Interviewer: What surface does the binder cover?

Designer: A largely hydrophobic patch of strands and neighbouring loops on a bacterial phytanoyl-CoA dioxygenase family protein. The structures are models and the effects on binding are estimates, none of them tested by experiment.

Interviewer: Here is the target: MSQPEWFNKPPQTEHPTPPHQDNFYFNLTPPNVASIWLALDPVDEENGCLRYSPGSHHKGIRPHNRTSVLGFSQGIADYGPQDQANEVAVHLQPGDAVVHHGEVIHRADPNRSSQRHRRAFAMVFEGVSCRVDEEGRQRYQESLQSQHQNMGLETSAT

And the starting nanobody: EVQLVESGGGVVQPGGSLRLSCAASGSVPSMYIDAWYRQAPGKQRELVALIAPEGSTNSADSVKGRFTISRVNAKDTVYLQMNSLRPEDTALYYCYMLQIYSGSVDFYWGQGTLVTVSS

Co-folded model of the target and the binder:
Amino acid sequence: MSQPEWFNKPPQTEHPTPPHQDNFYFNLTPPNVASIWLALDPVDEENGCLRYSPGSHHKGIRPHNRTSVLGFSQGIADYGPQDQANEVAVHLQPGDAVVHHGEVIHRADPNRSSQRHRRAFAMVFEGVSCRVDEEGRQRYQESLQSQHQNMGLETSAT
Amino acid sequence: EVQLVESGGGVVQPGGSLRLSCAASGSVPSMYIDAWYRQAPGKQRELVALIAPEGSTNSADSVKGRFTISRVNAKDTVYLQMNSLRPEDTALYYCYMLQIYSGSVDFYWGQGTLVTVSS
């Protein structure tokens, strides 16, 4: 079990969460990992609900690359209209939770509401046999560094 | 499966303190989250404080520094210590438990205990 994480997508947050698979970032093998995502507020399409691709955790990790947003996360490179056609938006009441496999594809809408926060609590649960795949971690770190150089983030100081 | 029963609500003057209790009856797994929510008249239910399975806590900004959630695992009881109470804290306070199993969760709500802060 990892440390709990608190998220807040405040009102008028224009950046969506790009489509991704959590284990792309965790690099766990075997991929016996799941997350609990607990809604702390009412969640709907106005304030940034999650959208899942059902069954996508059976198909392995798709290629990710940097997003065009100022964000530092990477998203699925070839996510397109067929993927969007298969999404399920998840509307939640406070106290509802979603349990999702670490390789399920998901994203989140922007919070376009004027006054509603979208807060969540999350925890990651790993199978006892999970280990970090160091080769995968290295690939992620190299991709992240390339992303920063392409944006001029790492070498513009001095 | 559990039932959650809140107690400790009442009427208190501004600046006062109350301690809410939530007792769980039934089978409680080793992995669970406890929380307190509240609902004032005409408003949506909102999180007050949460305690994670390993004991870390978080509170809503509106109560941070005034309210503290705590848990006594041996008694299957969670508490909310409420200090420096204000009229806007007036609400029905609900206990919540999320029970965590491999691949699934169950969640439960209490029936609520009323807190009224008025002079």

Numbering runs sequentially along each chain, with no antibody scheme. What do p.Leu50Pro and p.Asn58Phe in CDR2 do?

Designer: Predicted affinity rises, and the pair enters the baseline. Both old side chains rest against the target's Trp6. Pro50 keeps that contact and adds the target's Leu40, while Phe58 spans Trp6, Leu40 and Arg119. The rings probably cover this nonpolar area better, though their contributions can't be separated.

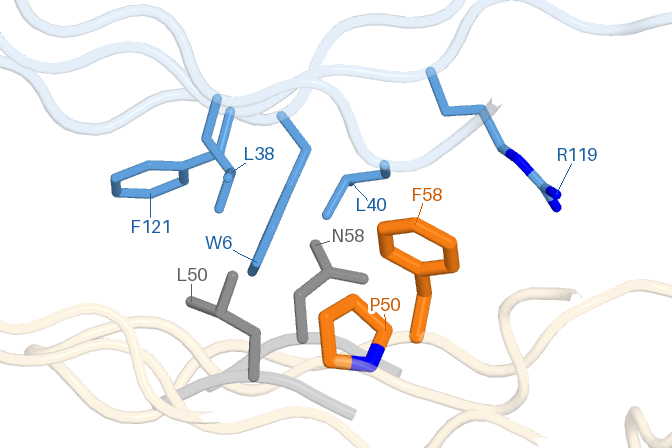
Replacements p.Leu50Pro and p.Asn58Phe near the target's Trp6, Leu40 and Arg119, with old side chains gray, new ones orange and target residues blue. Only one of the repeated predictions is pictured each time, with dashes for its possible hydrogen bonds; some don't hold up in repeat predictions, and the text doesn't count them.

Interviewer: How about p.Ser56Tyr in CDR2 with p.Phe107Tyr in CDR3?

Designer: That ranks lower, so the baseline stands. Ser56 hydrogen-bonds to the target's Trp6, whereas tyrosine only leans against it. Position 107 stays peripheral, brushing the target's Gly95 and now Asp96. The lost bond may be the cost, but either replacement could contribute.

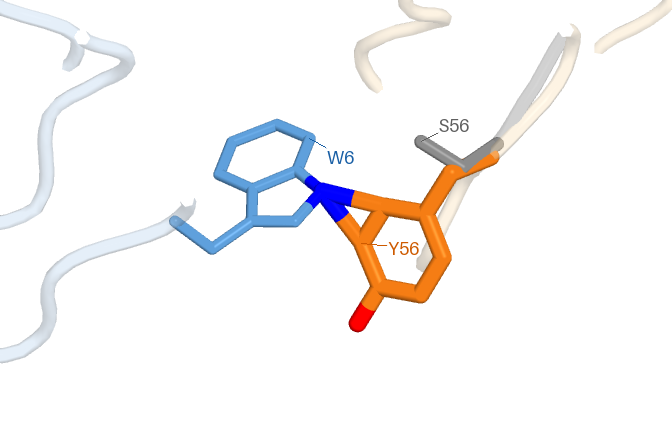
Replacement p.Ser56Tyr beside the target's Trp6.

Interviewer: And p.Tyr96Arg, in CDR3?

Designer: It is predicted to destabilize the complex greatly, and is dropped. Tyr96 lies against the target's Leu38 and Gly95 and hydrogen-bonds to the Gly95 backbone. Arginine only grazes them, and the binder sits differently. A flexible, charged chain seems a poor substitute for that ring.

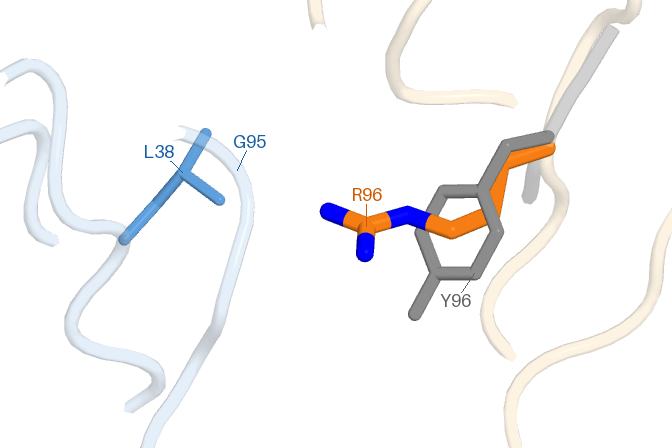
Replacement p.Tyr96Arg near the target's Leu38 and Gly95, with the old binder laid onto the new pose.

Interviewer: What if p.Ser56His accompanies p.Tyr96Trp?

Designer: The variant comes out far behind in the prediction and is set aside. It has no reliable placement, so I can't describe new contacts. Both replacements remove hydroxyls from residues that hydrogen-bond to the target, at Trp6 and Gly95, which may explain the loss.

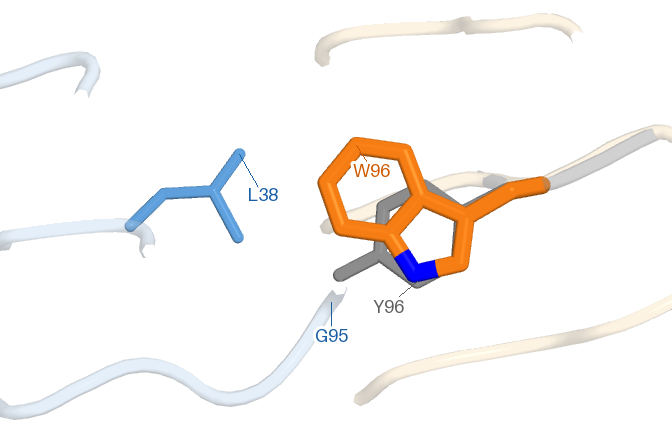
Replacement p.Tyr96Trp by the target's Leu38 and Gly95, with the variant laid onto the earlier pose.

Interviewer: What does p.Glu54Lys do in CDR2?

Designer: The modelled interaction gets stronger, and the baseline takes it up. Glu54 touches the target's Pro4, while lysine finds no consistent partner. Some packing disappears too, including Pro50 with the target's Leu40, so contacts don't explain the gain. A positive charge may suit the target's nearby Glu5.

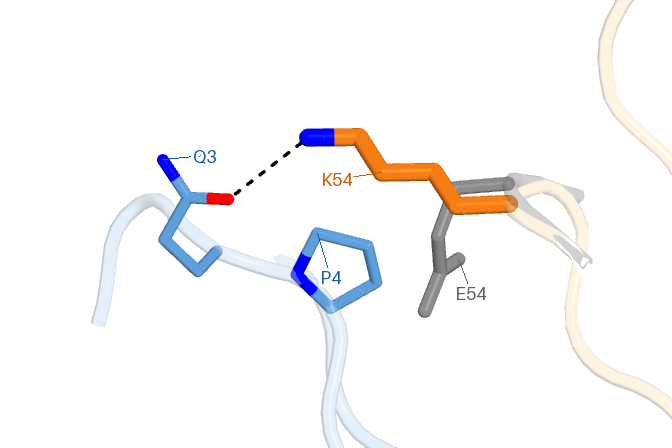
Replacement p.Glu54Lys near the target's Gln3 and Pro4.

Interviewer: Next, p.Ile51Phe in CDR2 and p.Leu98Asn in CDR3?

Designer: Predicted affinity falls sharply, and neither is kept. Ile51 hardly reaches the target's Trp6, while Leu98 rests on its Leu38. The variant cannot be placed with confidence. Asparagine may be too polar there, or phenylalanine may crowd the nanobody's own structure.

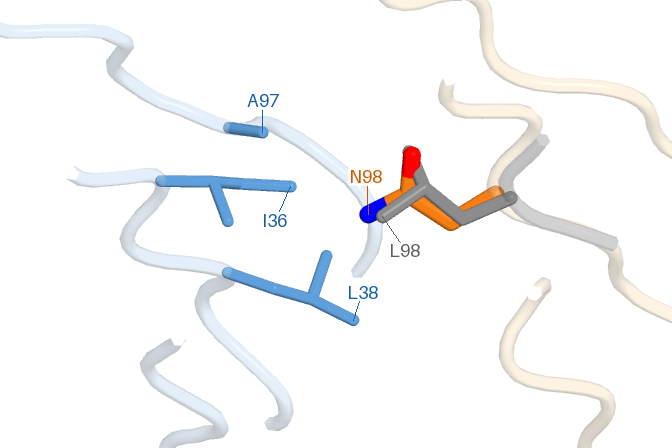
Replacement p.Leu98Asn by the target's Ile36, Leu38 and Ala97, with the variant laid onto the earlier pose.

Interviewer: What about p.Pro50Asp with p.Phe58Trp?

Designer: This step ranks far lower, leaving the baseline alone. Pro50 and Phe58 both meet the target's Trp6, and Phe58 also reaches Leu40 and Arg119. No trustworthy arrangement emerges for the variant. Burying aspartate could be costly, and tryptophan could be too bulky.

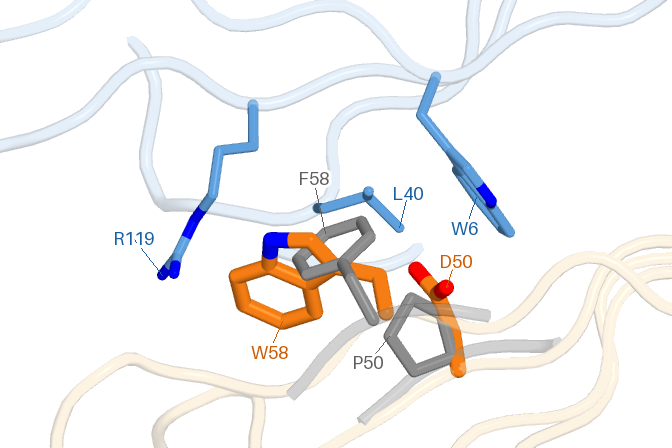
Replacements p.Phe58Trp and p.Pro50Asp by the target's Trp6, Leu40 and Arg119, with the variant laid onto the earlier pose.

Interviewer: And p.Phe58Ala together with p.Tyr96Thr?

Designer: The modelled interaction gets much weaker, so both are discarded. The binder shifts, and Ala58 meets the target's Phe121 instead of Trp6, Leu40 and Arg119. Thr96 holds no lasting contact. Framework Tyr37 trades its hydrogen bond to the target's Leu40 backbone for one to Gly95. Removing both rings probably leaves too little to fix the orientation.

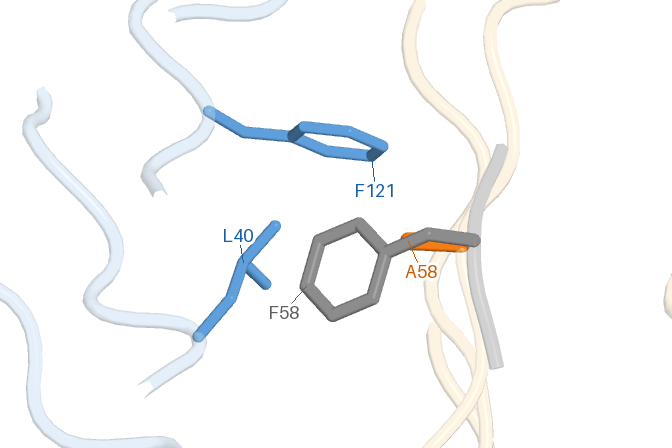
Replacement p.Phe58Ala near the target's Leu40 and Phe121, with the old binder laid onto the new pose.

Interviewer: How do p.Ile51His and p.Leu98Val fare?

Designer: They come out far behind in the prediction and go no further. His51 loses isoleucine's faint touch on the target's Trp6, though Val98 still meets Leu38. The binder moves, its CDR1 Met31 leaving the target's Met123 for the N-terminus. Either the polar ring or the shorter side chain might unsettle the fit.

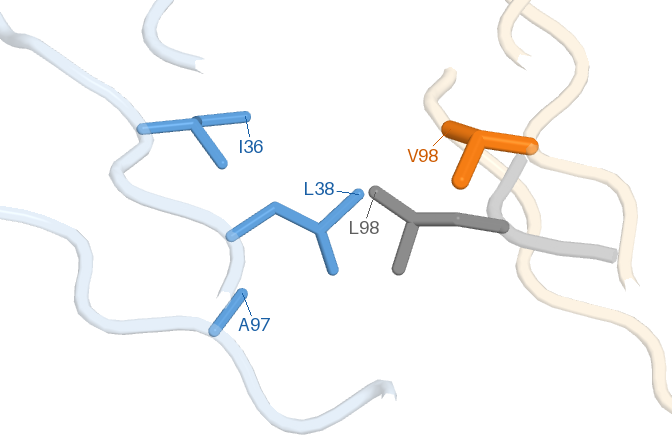
Replacement p.Leu98Val near the target's Ile36, Leu38 and Ala97.

Interviewer: What happens with p.Ile51Val and p.Phe107Pro?

Designer: The pair is predicted to stabilize the complex and joins the baseline. Like their predecessors, Val51 and Pro107 only skim the target's Trp6 and Gly95, respectively. The binder's Leu98 does gain contact with the target's Ala97. The benefit may be indirect, through loop shape, and I can't assign it to either replacement.

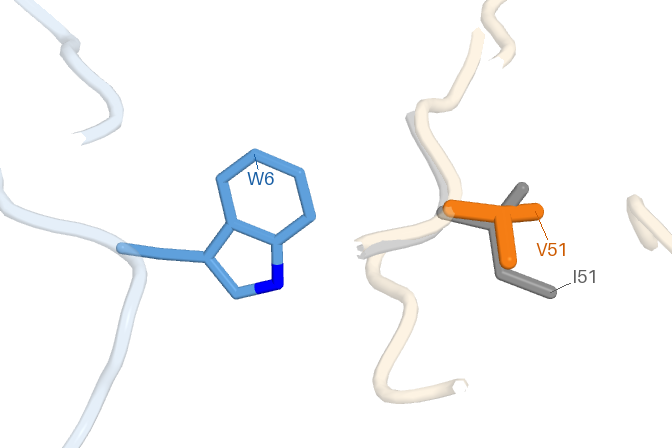
Replacement p.Ile51Val beside the target's Trp6.

Interviewer: Suppose p.Pro50Leu and p.Phe58Asn restore the starting residues there?

Designer: Predicted affinity falls steeply, so proline and phenylalanine stay. Leu50 meets the target's Phe121 in place of Trp6, and Asn58 keeps Trp6 but misses Leu40 and Arg119. Tyr37 also loses its bond to the target's Leu40 backbone. This agrees with the first step, again for the pair as a whole.

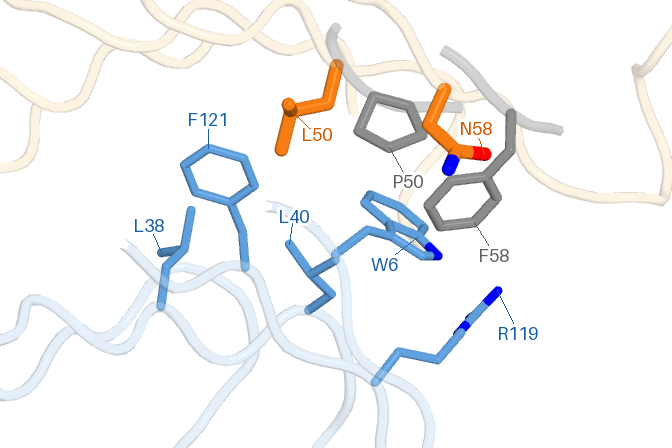
Replacements p.Phe58Asn and p.Pro50Leu near the target's Trp6, Leu40, Arg119 and Phe121.

Interviewer: What about p.Tyr96Asn alone?

Designer: It ranks lower and isn't adopted. Asparagine sustains neither tyrosine's packing against the target's Leu38 and Gly95 nor its backbone hydrogen bond. It can form such bonds, but is probably too short here.

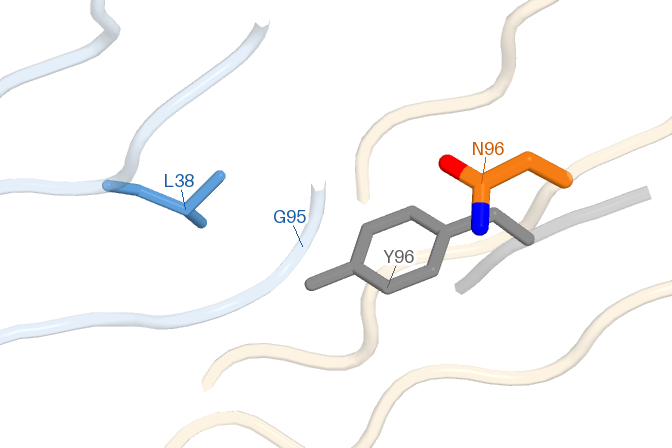
Replacement p.Tyr96Asn near the target's Leu38 and Gly95.

Interviewer: And p.Tyr96His with p.Ser102Thr, also in CDR3?

Designer: The modelled interaction weakens greatly, and the baseline holds. His96 preserves the contact and hydrogen bond with the target's Gly95 but loses Leu38. Thr102 gives up serine's light touch on the target's Phe125, and CDR1 contacts rearrange, with Ile33 leaving the target's Leu38 and Phe121. The bond alone seems insufficient, although threonine may share the blame.

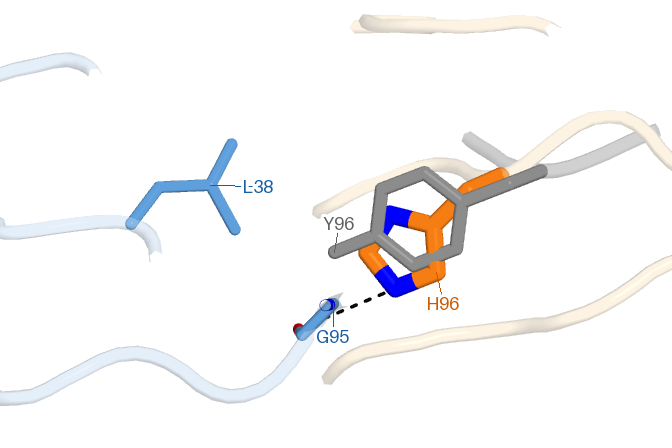
Replacement p.Tyr96His near the target's Leu38 and Gly95.

Interviewer: What do p.Leu98Phe and p.Gly103Asp do in that loop?

Designer: They are predicted to destabilize the complex severely, and are left out. Phe98 adds the target's Ile36 to leucine's Leu38 and Ala97, while Asp103 loses glycine's slight contact with the target's Val99. Broader contact doesn't guarantee a better fit: the ring may crowd the site, or the loop may need glycine's flexibility.

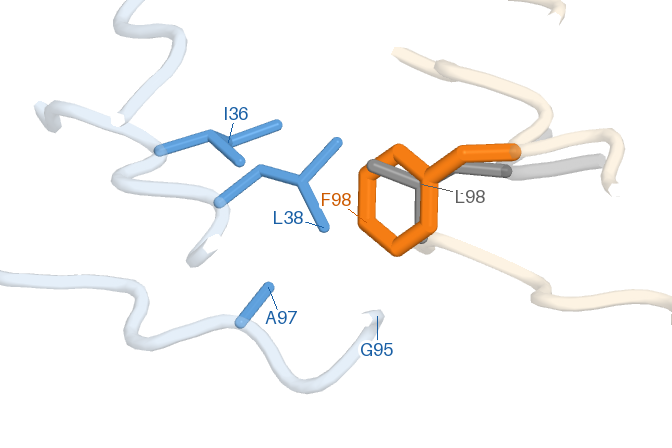
Replacement p.Leu98Phe near the target's Ile36, Leu38 and Ala97.

Interviewer: And p.Lys54Asp?

Designer: It comes out behind in the prediction, so lysine remains. In this baseline Lys54 lies against the target's Glu5, whereas aspartate just brushes Pro4. Ala52 loses its contact with Glu5, and Ser56 its hydrogen bond to it. Both acids at position 54 rank below lysine, which suggests charge repulsion.

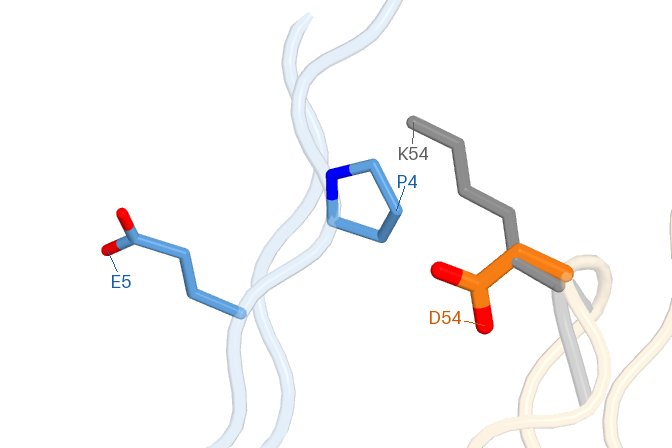
Replacement p.Lys54Asp near the target's Pro4 and Glu5.

Interviewer: Which design is best overall?

Designer: The one carrying p.Leu50Pro, p.Ile51Val, p.Glu54Lys, p.Asn58Phe and p.Phe107Pro. It ranks far higher than the start, with a confidently modelled interface.

Its sequence is: EVQLVESGGGVVQPGGSLRLSCAASGSVPSMYIDAWYRQAPGKQRELVAPVAPKGSTFSADSVKGRFTISRVNAKDTVYLQMNSLRPEDTALYYCYMLQIYSGSVDPYWGQGTLVTVSS

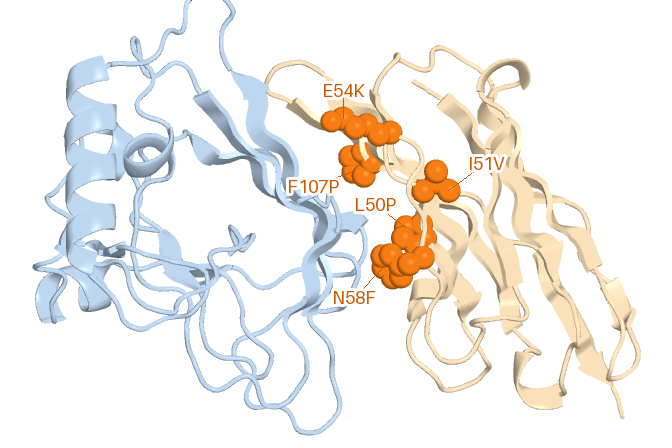
The final complex, with the target pale blue, the binder pale orange and side chains that differ from the start as orange spheres.

Interviewer: So what does this target want from a binder?

Designer: The predictions favor nonpolar cover with well-placed hydrogen bonds. Pro50 and Phe58 together suit the target's Trp6, with Phe58 extending to Leu40 and Arg119. Tyr96 supplies both a ring against the target's Leu38 and a bond to the Gly95 backbone, and every variant replacing it ranks lower. Near the target's Glu5, lysine is preferred at 54, alongside a small hydrogen-bonding Ser56. Leu98 fits the target's Leu38 and Ala97, and Val51 with Pro107 is favored at the margins, though these positions change only in pairs.

Met31, Ile33, Ile100 and Val105 cover the target's hydrophobic strands, and framework Tyr37 and Leu47 meet its Leu40, but none is varied. The predictions argue against acids at 54 and against giving up Tyr96. Less certainly, they disfavor rings at 51 or 56, and added charge or bulk within the nonpolar patch.